# Changing a nanobody against a YCII-related domain-containing protein

The target is a YCII-related domain-containing protein from the FCB group.

Target sequence: MPYRCMLRISFGEVGRSLTADEFATNGEKFKGLMQDWKKAGIRLIGTFGNSAHPGGYAHELLLEVNNYDDVGLIDRGLMREIKFESHQVDFGTAREWAEQGWDDA

Starting nanobody, numbered sequentially: QVQLQESGGGLVQPGGSLRLSCAASGSISGLNYVGWYRQAPGKQREPVAISISGGSTDYAEPVKGRFTISRDNAQNKVYLQMNSLKPEDTAVYYCWLFDLLNFEVSWGQGTQVTVSS

Co-folded model of the target and the binder:
């Protein structure tokens, strides 16, 4: 049974200091990480922009992962390769969302 | 991928004003960073202005107080109002954005601004 992760990346003050070339480098490295995740069997379900107040904006990704070890893979890749202020990886099961979602019959 | 097209460049006298426009082929409302770079002949491309989602802006020191970036998310456009233009502002001006969906920077083709008597 696949598990779900919500990955949130905030650029914050670091992002305010990045040039367009540095953003391009971040983007290329991030695409490389996503290819590594795809090879590991991780699936991208969707990407979301989180509209932000100054200092709070984040890029959000919903992923399907094989197990908790994939959280470590995601975390290590981000910390090694990408310039950002902070990130968060939330781990859960896909069924929890459906059972607690917007199914208010 | 988002495509960008600049317009509004041209020849202007010192002290004049010009407004650049950048049209995006897709929604920019979720984008963190959109902005302008410029490249003068024989020089490296340099940042000019950036607009961050949520309303924050930042400017390179040579243009502070003279240039204003703004965006119209409903029309998917980014603007650069350039006032009090100087000969050293002569450059090709490029619109750019960081594409949230693809984690890519996209660049426009550039528009020439020439400030001369």
């Amino acid at each position: 049974m696949p598990y779900r992760c919500m990955l949130r990346i905030s650029f914050g003050e670091v992002g305010r200091s990045l040039t367009a070339d540095e953003f391009a480098t971040n983007g290329e490295k991030f695409k490389g990480l996503m290819q590594d995740w795809k090879k590991a069997g991780i699936r991208l379900i969707g990407t979301f922009g989180n509209s932000a107040h100054p200092g709070g904006y984040a890029h959000e990704l919903l992923l399907e992962v094989n197990n908790y070890d994939d959280v470590g893979l995601i975390d290590r890749g981000l910390m090694r390769e990408i310039k950002f202020e902070s990130h968060q990886v939330d781990f859960g099961t896909a069924r929890e969302w459906a059972e607690q979602g917007w199914d208010d019959a | 991928q988002v495509q960008l097209q600049e317009s509004g460049g041209g020849l202007v006298q010192p002290g004049g004003s010009l407004r650049l426009s950048c049209a995006a082929s897709g929604s920019i409302s979720g984008l963190n960073y959109v902005g302008w770079y410029r490249q003068a002949p024989g020089k490296q491309r340099e940042p000019v202005a950036i607009s961050i989602s949520g309303g924050s802006t930042d400017y390179a020191e040579p243009v502070k107080g003279r240039f204003t970036i703004s965006r119209d998310n409903a029309q998917n456009k980014v603007y650069l109002q350039m006032n009090s233009l100087k000969p050293e502002d002569t450059a090709v001006y490029y619109c750019w954005l960081f594409d949230l969906l693809n984690f890519e920077v996209s660049w426009g083709q550039g528009t020439q601004v020439t400030v001369s008597s």

All structures and binding effects here are predicted by a model, and none should be taken as a laboratory result.

## Candidate 1

What do Ile52Leu in CDR2 and Phe98Tyr in CDR3 do to the starting nanobody?

They are predicted to stabilize the complex, and the candidate becomes the template for further changes. Leu52 rests against target Arg16, as isoleucine does. Tyr98 keeps phenylalanine's contact with target Phe23, adds Phe11, Gly27 and His59, and hydrogen-bonds to His59. Binder Leu100 also reaches target Ala58. The broader contact may explain the gain, though neither change is tested alone.

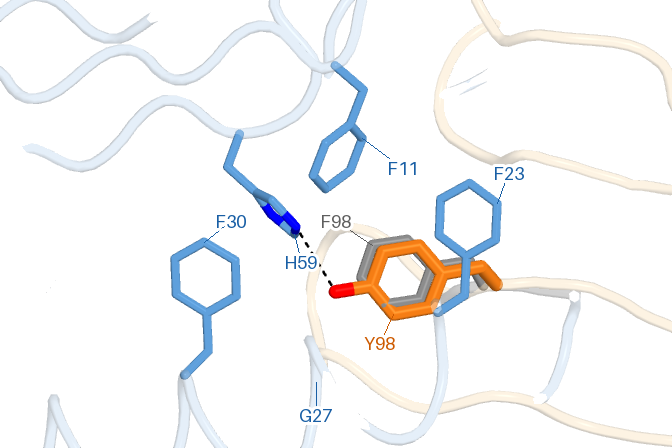
Phe98Tyr is shown with the old side chain in gray, the new one in orange, and target Phe11, Phe23, Gly27 and His59 in blue. The close-ups each come from a single predicted structure, whose polar contacts are dashed; only those that persist from model to model count as bonds in the text.

## Candidate 2

How does the template respond to Tyr33Phe in CDR1, Gly54Pro in CDR2 and Phe103Leu in CDR3?

The result is expected to be a stronger binder and becomes the template. Phe33 retains target Phe11 and Phe23 and adds Tyr57, while Pro54 makes no lasting contact. Leu103 stays on the target helix at Gly27 and Phe30, trading Met34 and His59 for Lys31.

Binder Ile50 gains target Arg16 and Phe23, and binder Leu52 gains Gly15. Tyr98 loses target Phe11 and His59, hydrogen bond included, so that bond appears dispensable.

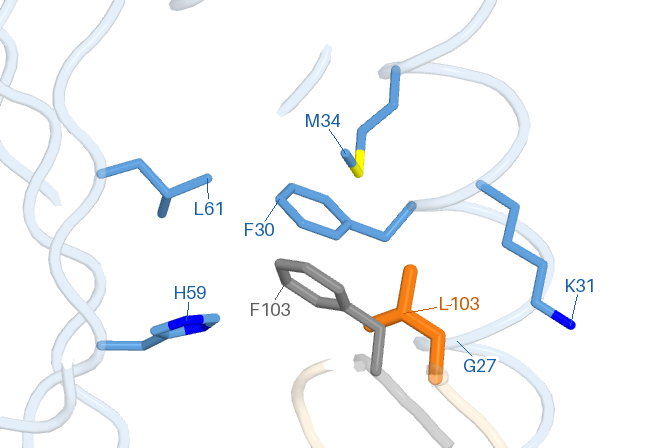
Phe103Leu is shown with target Gly27, Phe30, Lys31, Met34 and His59.

## Candidate 3

What follows from Ser53Leu in CDR2 with Leu101Ser and Glu104Trp in CDR3?

This candidate is far less likely to bind, by the model, and the template stays. No reliable binding arrangement emerges. In the template, Ser53 only grazes the target and Leu101 has no steady contact, but Glu104 forms a salt bridge with target Lys31. Tryptophan cannot supply that charge, which is one plausible cause.

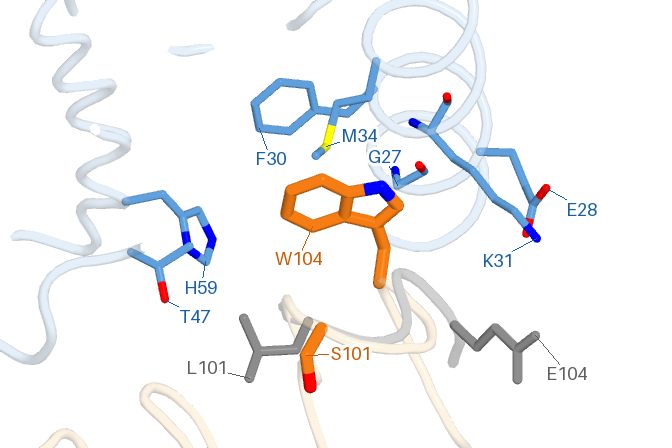
Glu104Trp and Leu101Ser are shown with target Gly27, Glu28, Phe30 and Lys31.

## Candidate 4

How does the nanobody fare with Leu31Tyr in CDR1 and Ile50Phe and Ser56Arg in CDR2?

The changes are expected to hurt badly and are dropped. The model cannot place the candidate with confidence, so only the old contacts offer clues. Binder Leu31 is peripheral, Ile50 lies against target Arg16 and Phe23, and Ser56 hydrogen-bonds to Arg16. Phenylalanine may crowd that site, and a new arginine may repel Arg16.

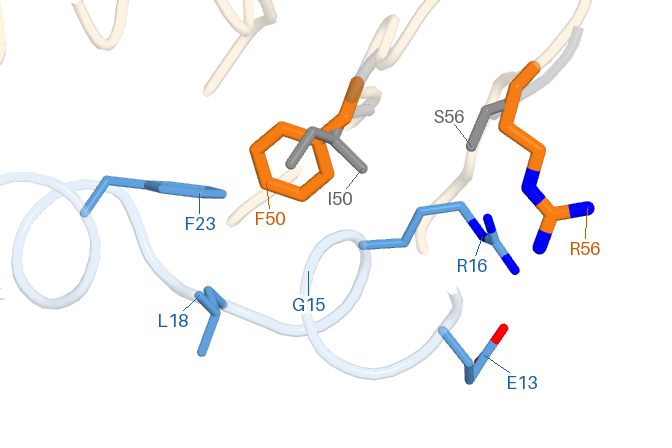
Ser56Arg and Ile50Phe are laid onto the template's pose beside target Glu13, Gly15, Arg16 and Phe23.

## Candidate 5

What is the effect of Ser53Asp in CDR2 together with Leu100Phe in CDR3?

The pair is predicted to destabilize the complex severely and is not kept. Asp53 brushes target Ser51 and Tyr57 just as serine does, and Phe100 takes over leucine's contact with His59 on a target strand. These unchanged contacts do not explain the loss.

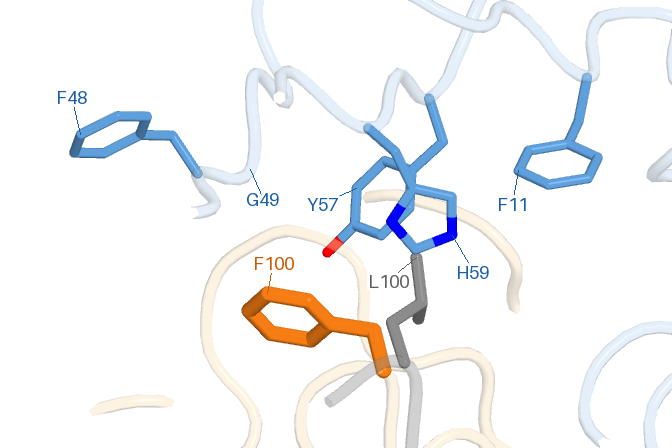
Leu100Phe is shown with target Phe11, Tyr57 and His59.

## Candidate 6

What happens when Leu52Tyr in CDR2 accompanies Tyr98Asn in CDR3?

A much weaker binder is expected, so the template stands. The candidate has no dependable docked position. In the template, Leu52 fits against target Gly15 and Arg16, and Tyr98 covers Phe23 and Gly27. Tyrosine may fit poorly at the first site, while small, polar asparagine cannot offer a ring's broad surface at the second.

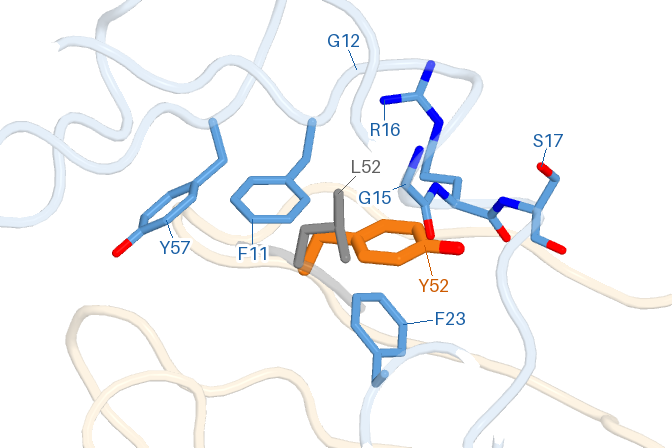
Leu52Tyr is laid onto the template's pose near target Phe11, Gly15, Arg16 and Phe23.

## Candidate 7

Do Phe33Tyr in CDR1, Asp58Asn in CDR2 and Leu103Tyr in CDR3 help or hurt?

Together they are expected to hurt, and the template is retained. Tyr33 loses target Tyr57. Asn58 removes a negative charge near target Glu13 and hydrogen-bonds to the Arg16 backbone. Tyr103 adds target Met34 and His59, plus a hydrogen bond to Thr47.

Binder Tyr98 and the Leu100 backbone also hydrogen-bond to His59, but Tyr98 leaves target Gly27 and binder Val105 leaves Ala20. The new polar bonds may not repay the lost packing against the target helix.

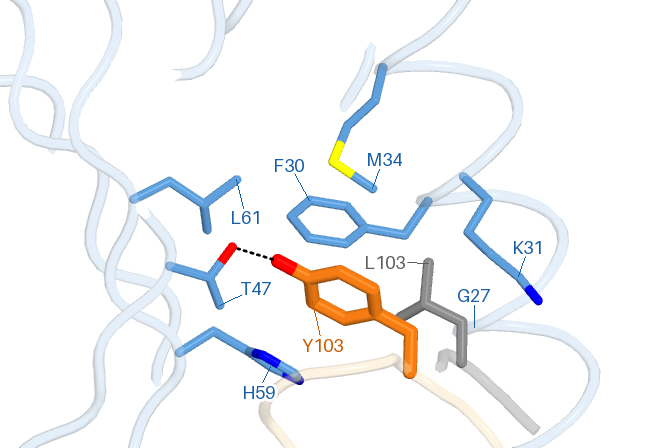
Leu103Tyr is shown with target Phe30, Lys31, Met34, Thr47 and His59.

## Candidate 8

What comes of Leu103Gly and Glu104Gly, side by side in CDR3?

By the model, binding becomes far less likely, and both changes are discarded. No trustworthy complex is found. Glycines remove the side chain that covers target Gly27, Phe30 and Lys31 and the one that pairs with Lys31's charge. They probably loosen the loop as well.

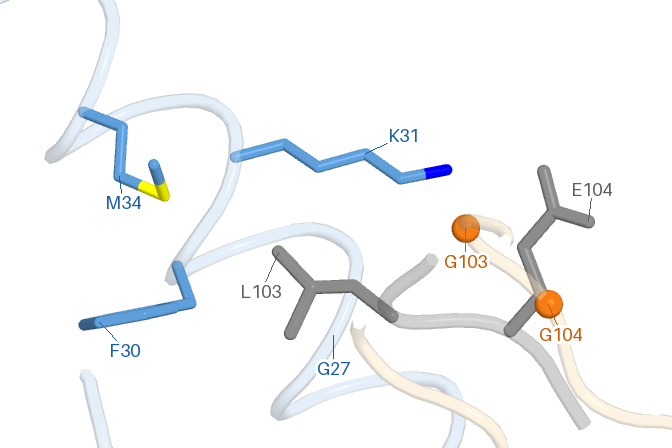
Leu103Gly and Glu104Gly are laid onto the template's pose beside target Gly27, Phe30, Lys31 and Met34.

## Candidate 9

How do Leu100His and Asn102Arg, both in CDR3, affect the complex?

They are predicted to destabilize it and are set aside. Leucine sits firmly against target His59, whereas the more polar His100 only skims it. Position 102 goes from a faint contact with target Lys31 to a backbone hydrogen bond, which needs no arginine side chain. The reduced packing may outweigh that bond.

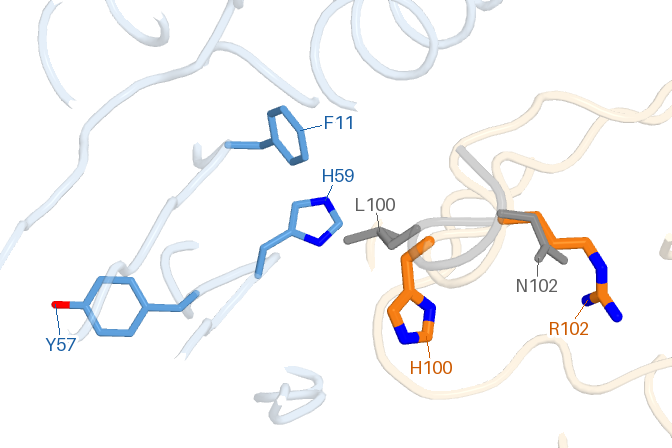
Leu100His and Asn102Arg are shown with target Phe11, Tyr57 and His59.

## Candidate 10

What does pairing Ser53Leu in CDR2 with Leu100Phe in CDR3 produce?

It gives what is expected to be a far weaker binder, and the template remains. Leu53 now presses on target Ser51 and Tyr57, and Phe100 adds Phe11 and Tyr57 to its His59 contact. However, binder Ile50 and Asp58 both lose their packing against target Arg16. The added bulk may shift CDR2 away from that arginine.

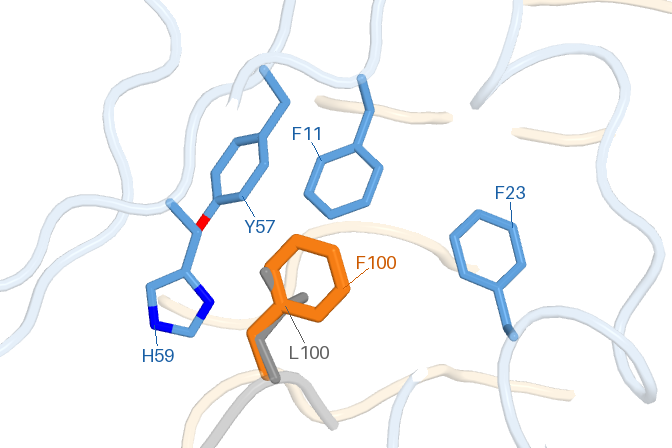
Leu100Phe is shown with target Phe11, Phe23, Tyr57 and His59.

## Candidate 11

Where do Ser56Asp in CDR2 and Leu100Ile in CDR3 leave the design?

It is less likely to bind, by the model, so neither change carries forward. Asp56 replaces serine's hydrogen bond to target Arg16 with a salt bridge, and Ile100 still meets target His59. The contacts reveal no cause, although burying a charge or branching a side chain nearer the backbone can carry a cost.

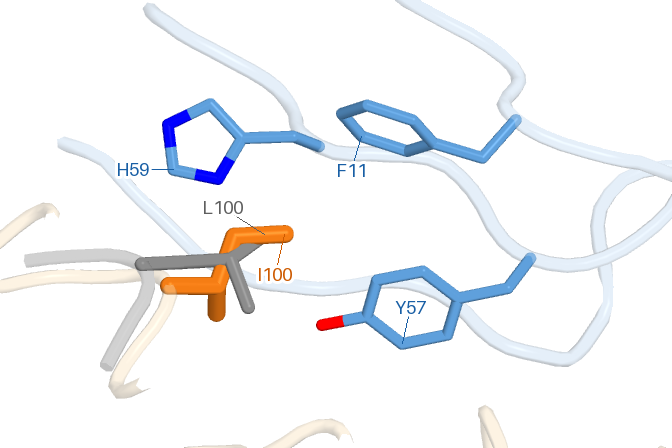
Leu100Ile is shown with target Phe11, Tyr57 and His59.

## Candidate 12

What do Leu31Lys in CDR1 and Asn102Ser in CDR3 bring?

They are expected to help, and this candidate becomes the template. Binder Lys31 lightly touches target Gly49 and Ser51, where leucine grazes Gly49, Tyr57 and His59. Ser102, like asparagine, just brushes the target's own Lys31. Such slight contacts leave the gain unexplained, though lysine may suit a watery edge of the interface.

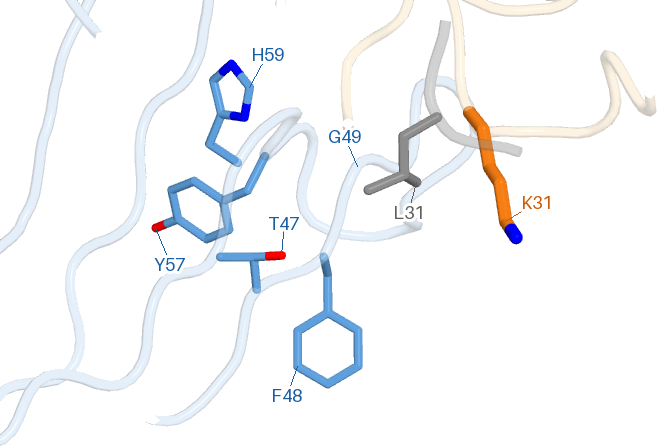
Leu31Lys is shown with target Gly49, Tyr57 and His59.

## Candidate 13

How does this template take Leu52His in CDR2 with Leu100Val and Val105Thr in CDR3?

The set is predicted to destabilize the complex greatly and is dropped. The model finds no convincing placement. In the template, Leu52 contacts target Phe11, Gly15 and Arg16, Leu100 contacts Ala58 and His59, and Val105 contacts Ala20, Phe23 and Ala24. Each hydrophobic side chain becomes shorter or more polar, which probably erodes packing across the site.

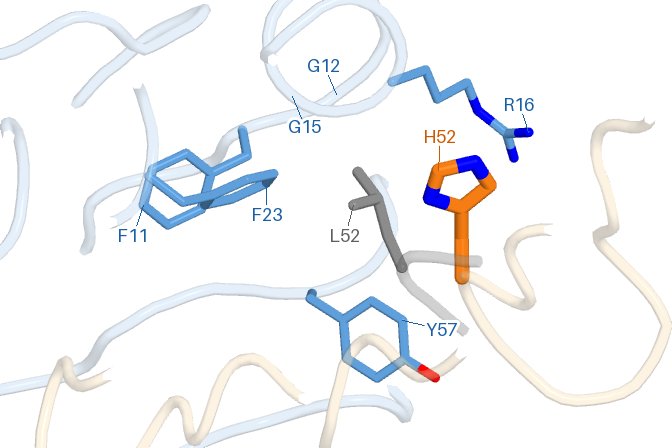
Leu52His is shown with target Phe11, Gly15, Arg16 and Phe23.

## Candidate 14

What results from Leu52Tyr and Thr57Gln in CDR2 with Glu104Asp in CDR3?

The candidate is expected to be a much weaker binder, leaving the template in place. Tyr52 loses target Phe11 and Gly15 and only grazes Arg16, and Gln57 loses threonine's faint Arg16 contact. Asp104 keeps the salt bridge to target Lys31 but lies near negatively charged Glu28.

Binder Ile50 also leaves target Arg16 and Phe23, and binder Phe33 leaves Ala58. A new hydrogen bond from the Leu100 backbone to target His59 apparently cannot make up for the loosened packing.

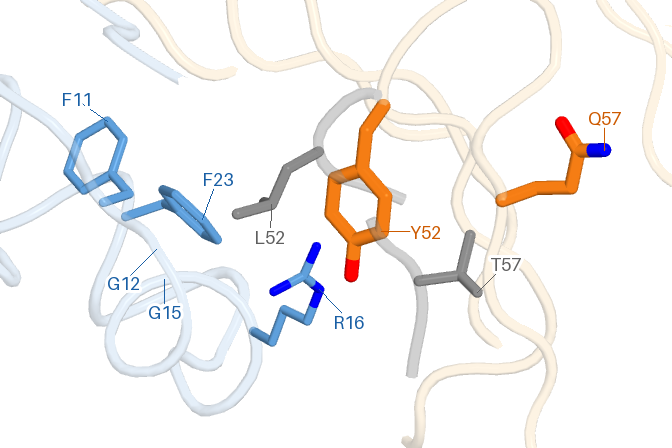
Leu52Tyr and Thr57Gln are shown with target Phe11, Gly15, Arg16 and Phe23.

## Candidate 15

What is the outcome of Leu52Ile in CDR2 alongside Leu100Phe in CDR3?

These changes are expected to hurt considerably and are not adopted. Ile52 holds target Gly15 and Arg16 but misses Phe11. Phe100 exchanges target Ala58 and His59 for Tyr57, and binder Glu104 comes near the like charge of target Glu28. Leu100Phe accompanies large predicted losses with three different partners, making it the likelier culprit.

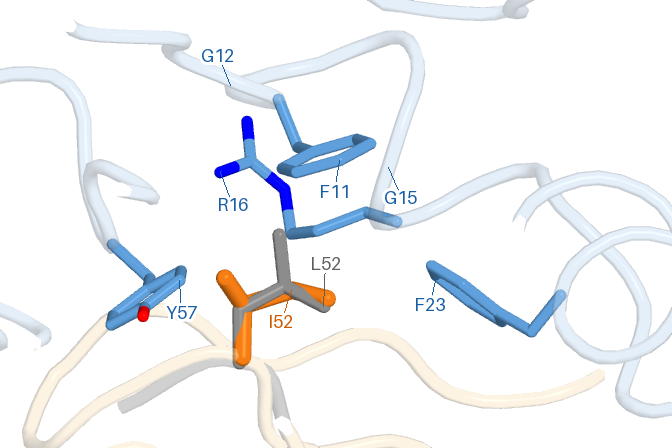
Leu52Ile is shown with target Phe11, Gly15, Arg16 and Phe23.

## Candidate 16

How do Phe33Tyr in CDR1 and Leu103Tyr in CDR3 perform when binder Asp58 is left alone?

The model makes this candidate far less likely to bind, and the template is kept. Tyr33 adds target Ser51, Tyr103 adds Met34 and His59, and binder Tyr98 and the Leu100 backbone hydrogen-bond to His59. Meanwhile binder Ile50, Ser56 and Asp58 all lose their hold on target Arg16. Gains around His59 seem a poor exchange for those CDR2 contacts.

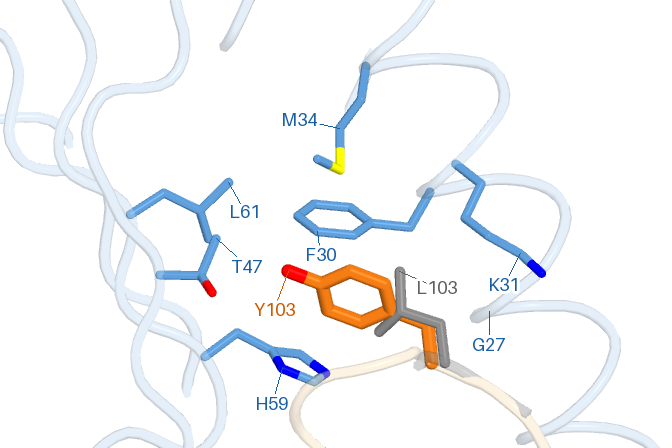
Leu103Tyr is shown with target Gly27, Phe30, Lys31, Met34 and His59.

## What the predictions favor

Candidate 12 is the best design overall, carrying Leu31Lys, Tyr33Phe, Ile52Leu, Gly54Pro, Phe98Tyr, Asn102Ser and Phe103Leu. It is expected to be a much stronger binder than the starting nanobody, with moderate confidence in the modelled interface.

Its sequence is: QVQLQESGGGLVQPGGSLRLSCAASGSISGKNFVGWYRQAPGKQREPVAISLSPGSTDYAEPVKGRFTISRDNAQNKVYLQMNSLKPEDTAVYYCWLYDLLSLEVSWGQGTQVTVSS

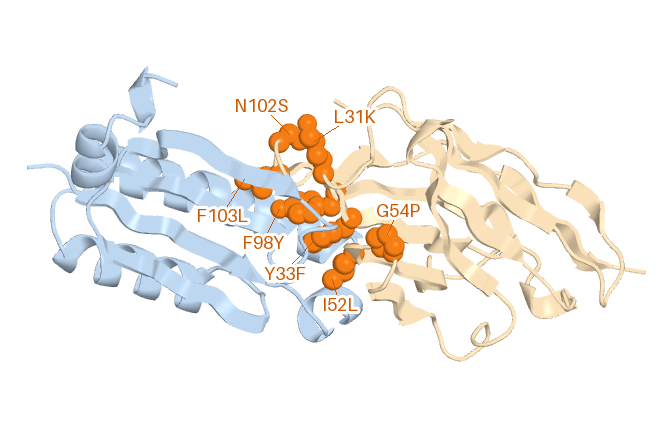
The final complex is shown with the target in pale blue, the binder in pale orange, and side chains that differ from the start as orange spheres.

Because every candidate combines changes, preferences at single positions are inferences. The predictions favor hydrophobic cover around target Phe23, supplied by binder Phe33, Ile50, Trp96, Tyr98 and Val105. In the binder's framework, Trp107 rests on target Ala20 and Tyr37 hydrogen-bonds to its backbone. Target Arg16 is best served by binder Ile50, Leu52 and Asp58 packed against it, with a small hydrogen-bonding serine at 56.

In CDR3, the model favors leucine at 100 against target Ala58 and His59, leucine at 103 against Gly27, Phe30 and Lys31, and glutamate at 104 to pair with Lys31. The binder's peripheral positions 31 and 102 accept polar side chains.

The predictions argue against aromatic rings at binder positions 52 and 100, paired tyrosines at 33 and 103, a charge at 56, and loss of the acid at 104. They also discourage adding hydrogen bonds to target His59 at the expense of packing around Arg16 and the Phe23 helix.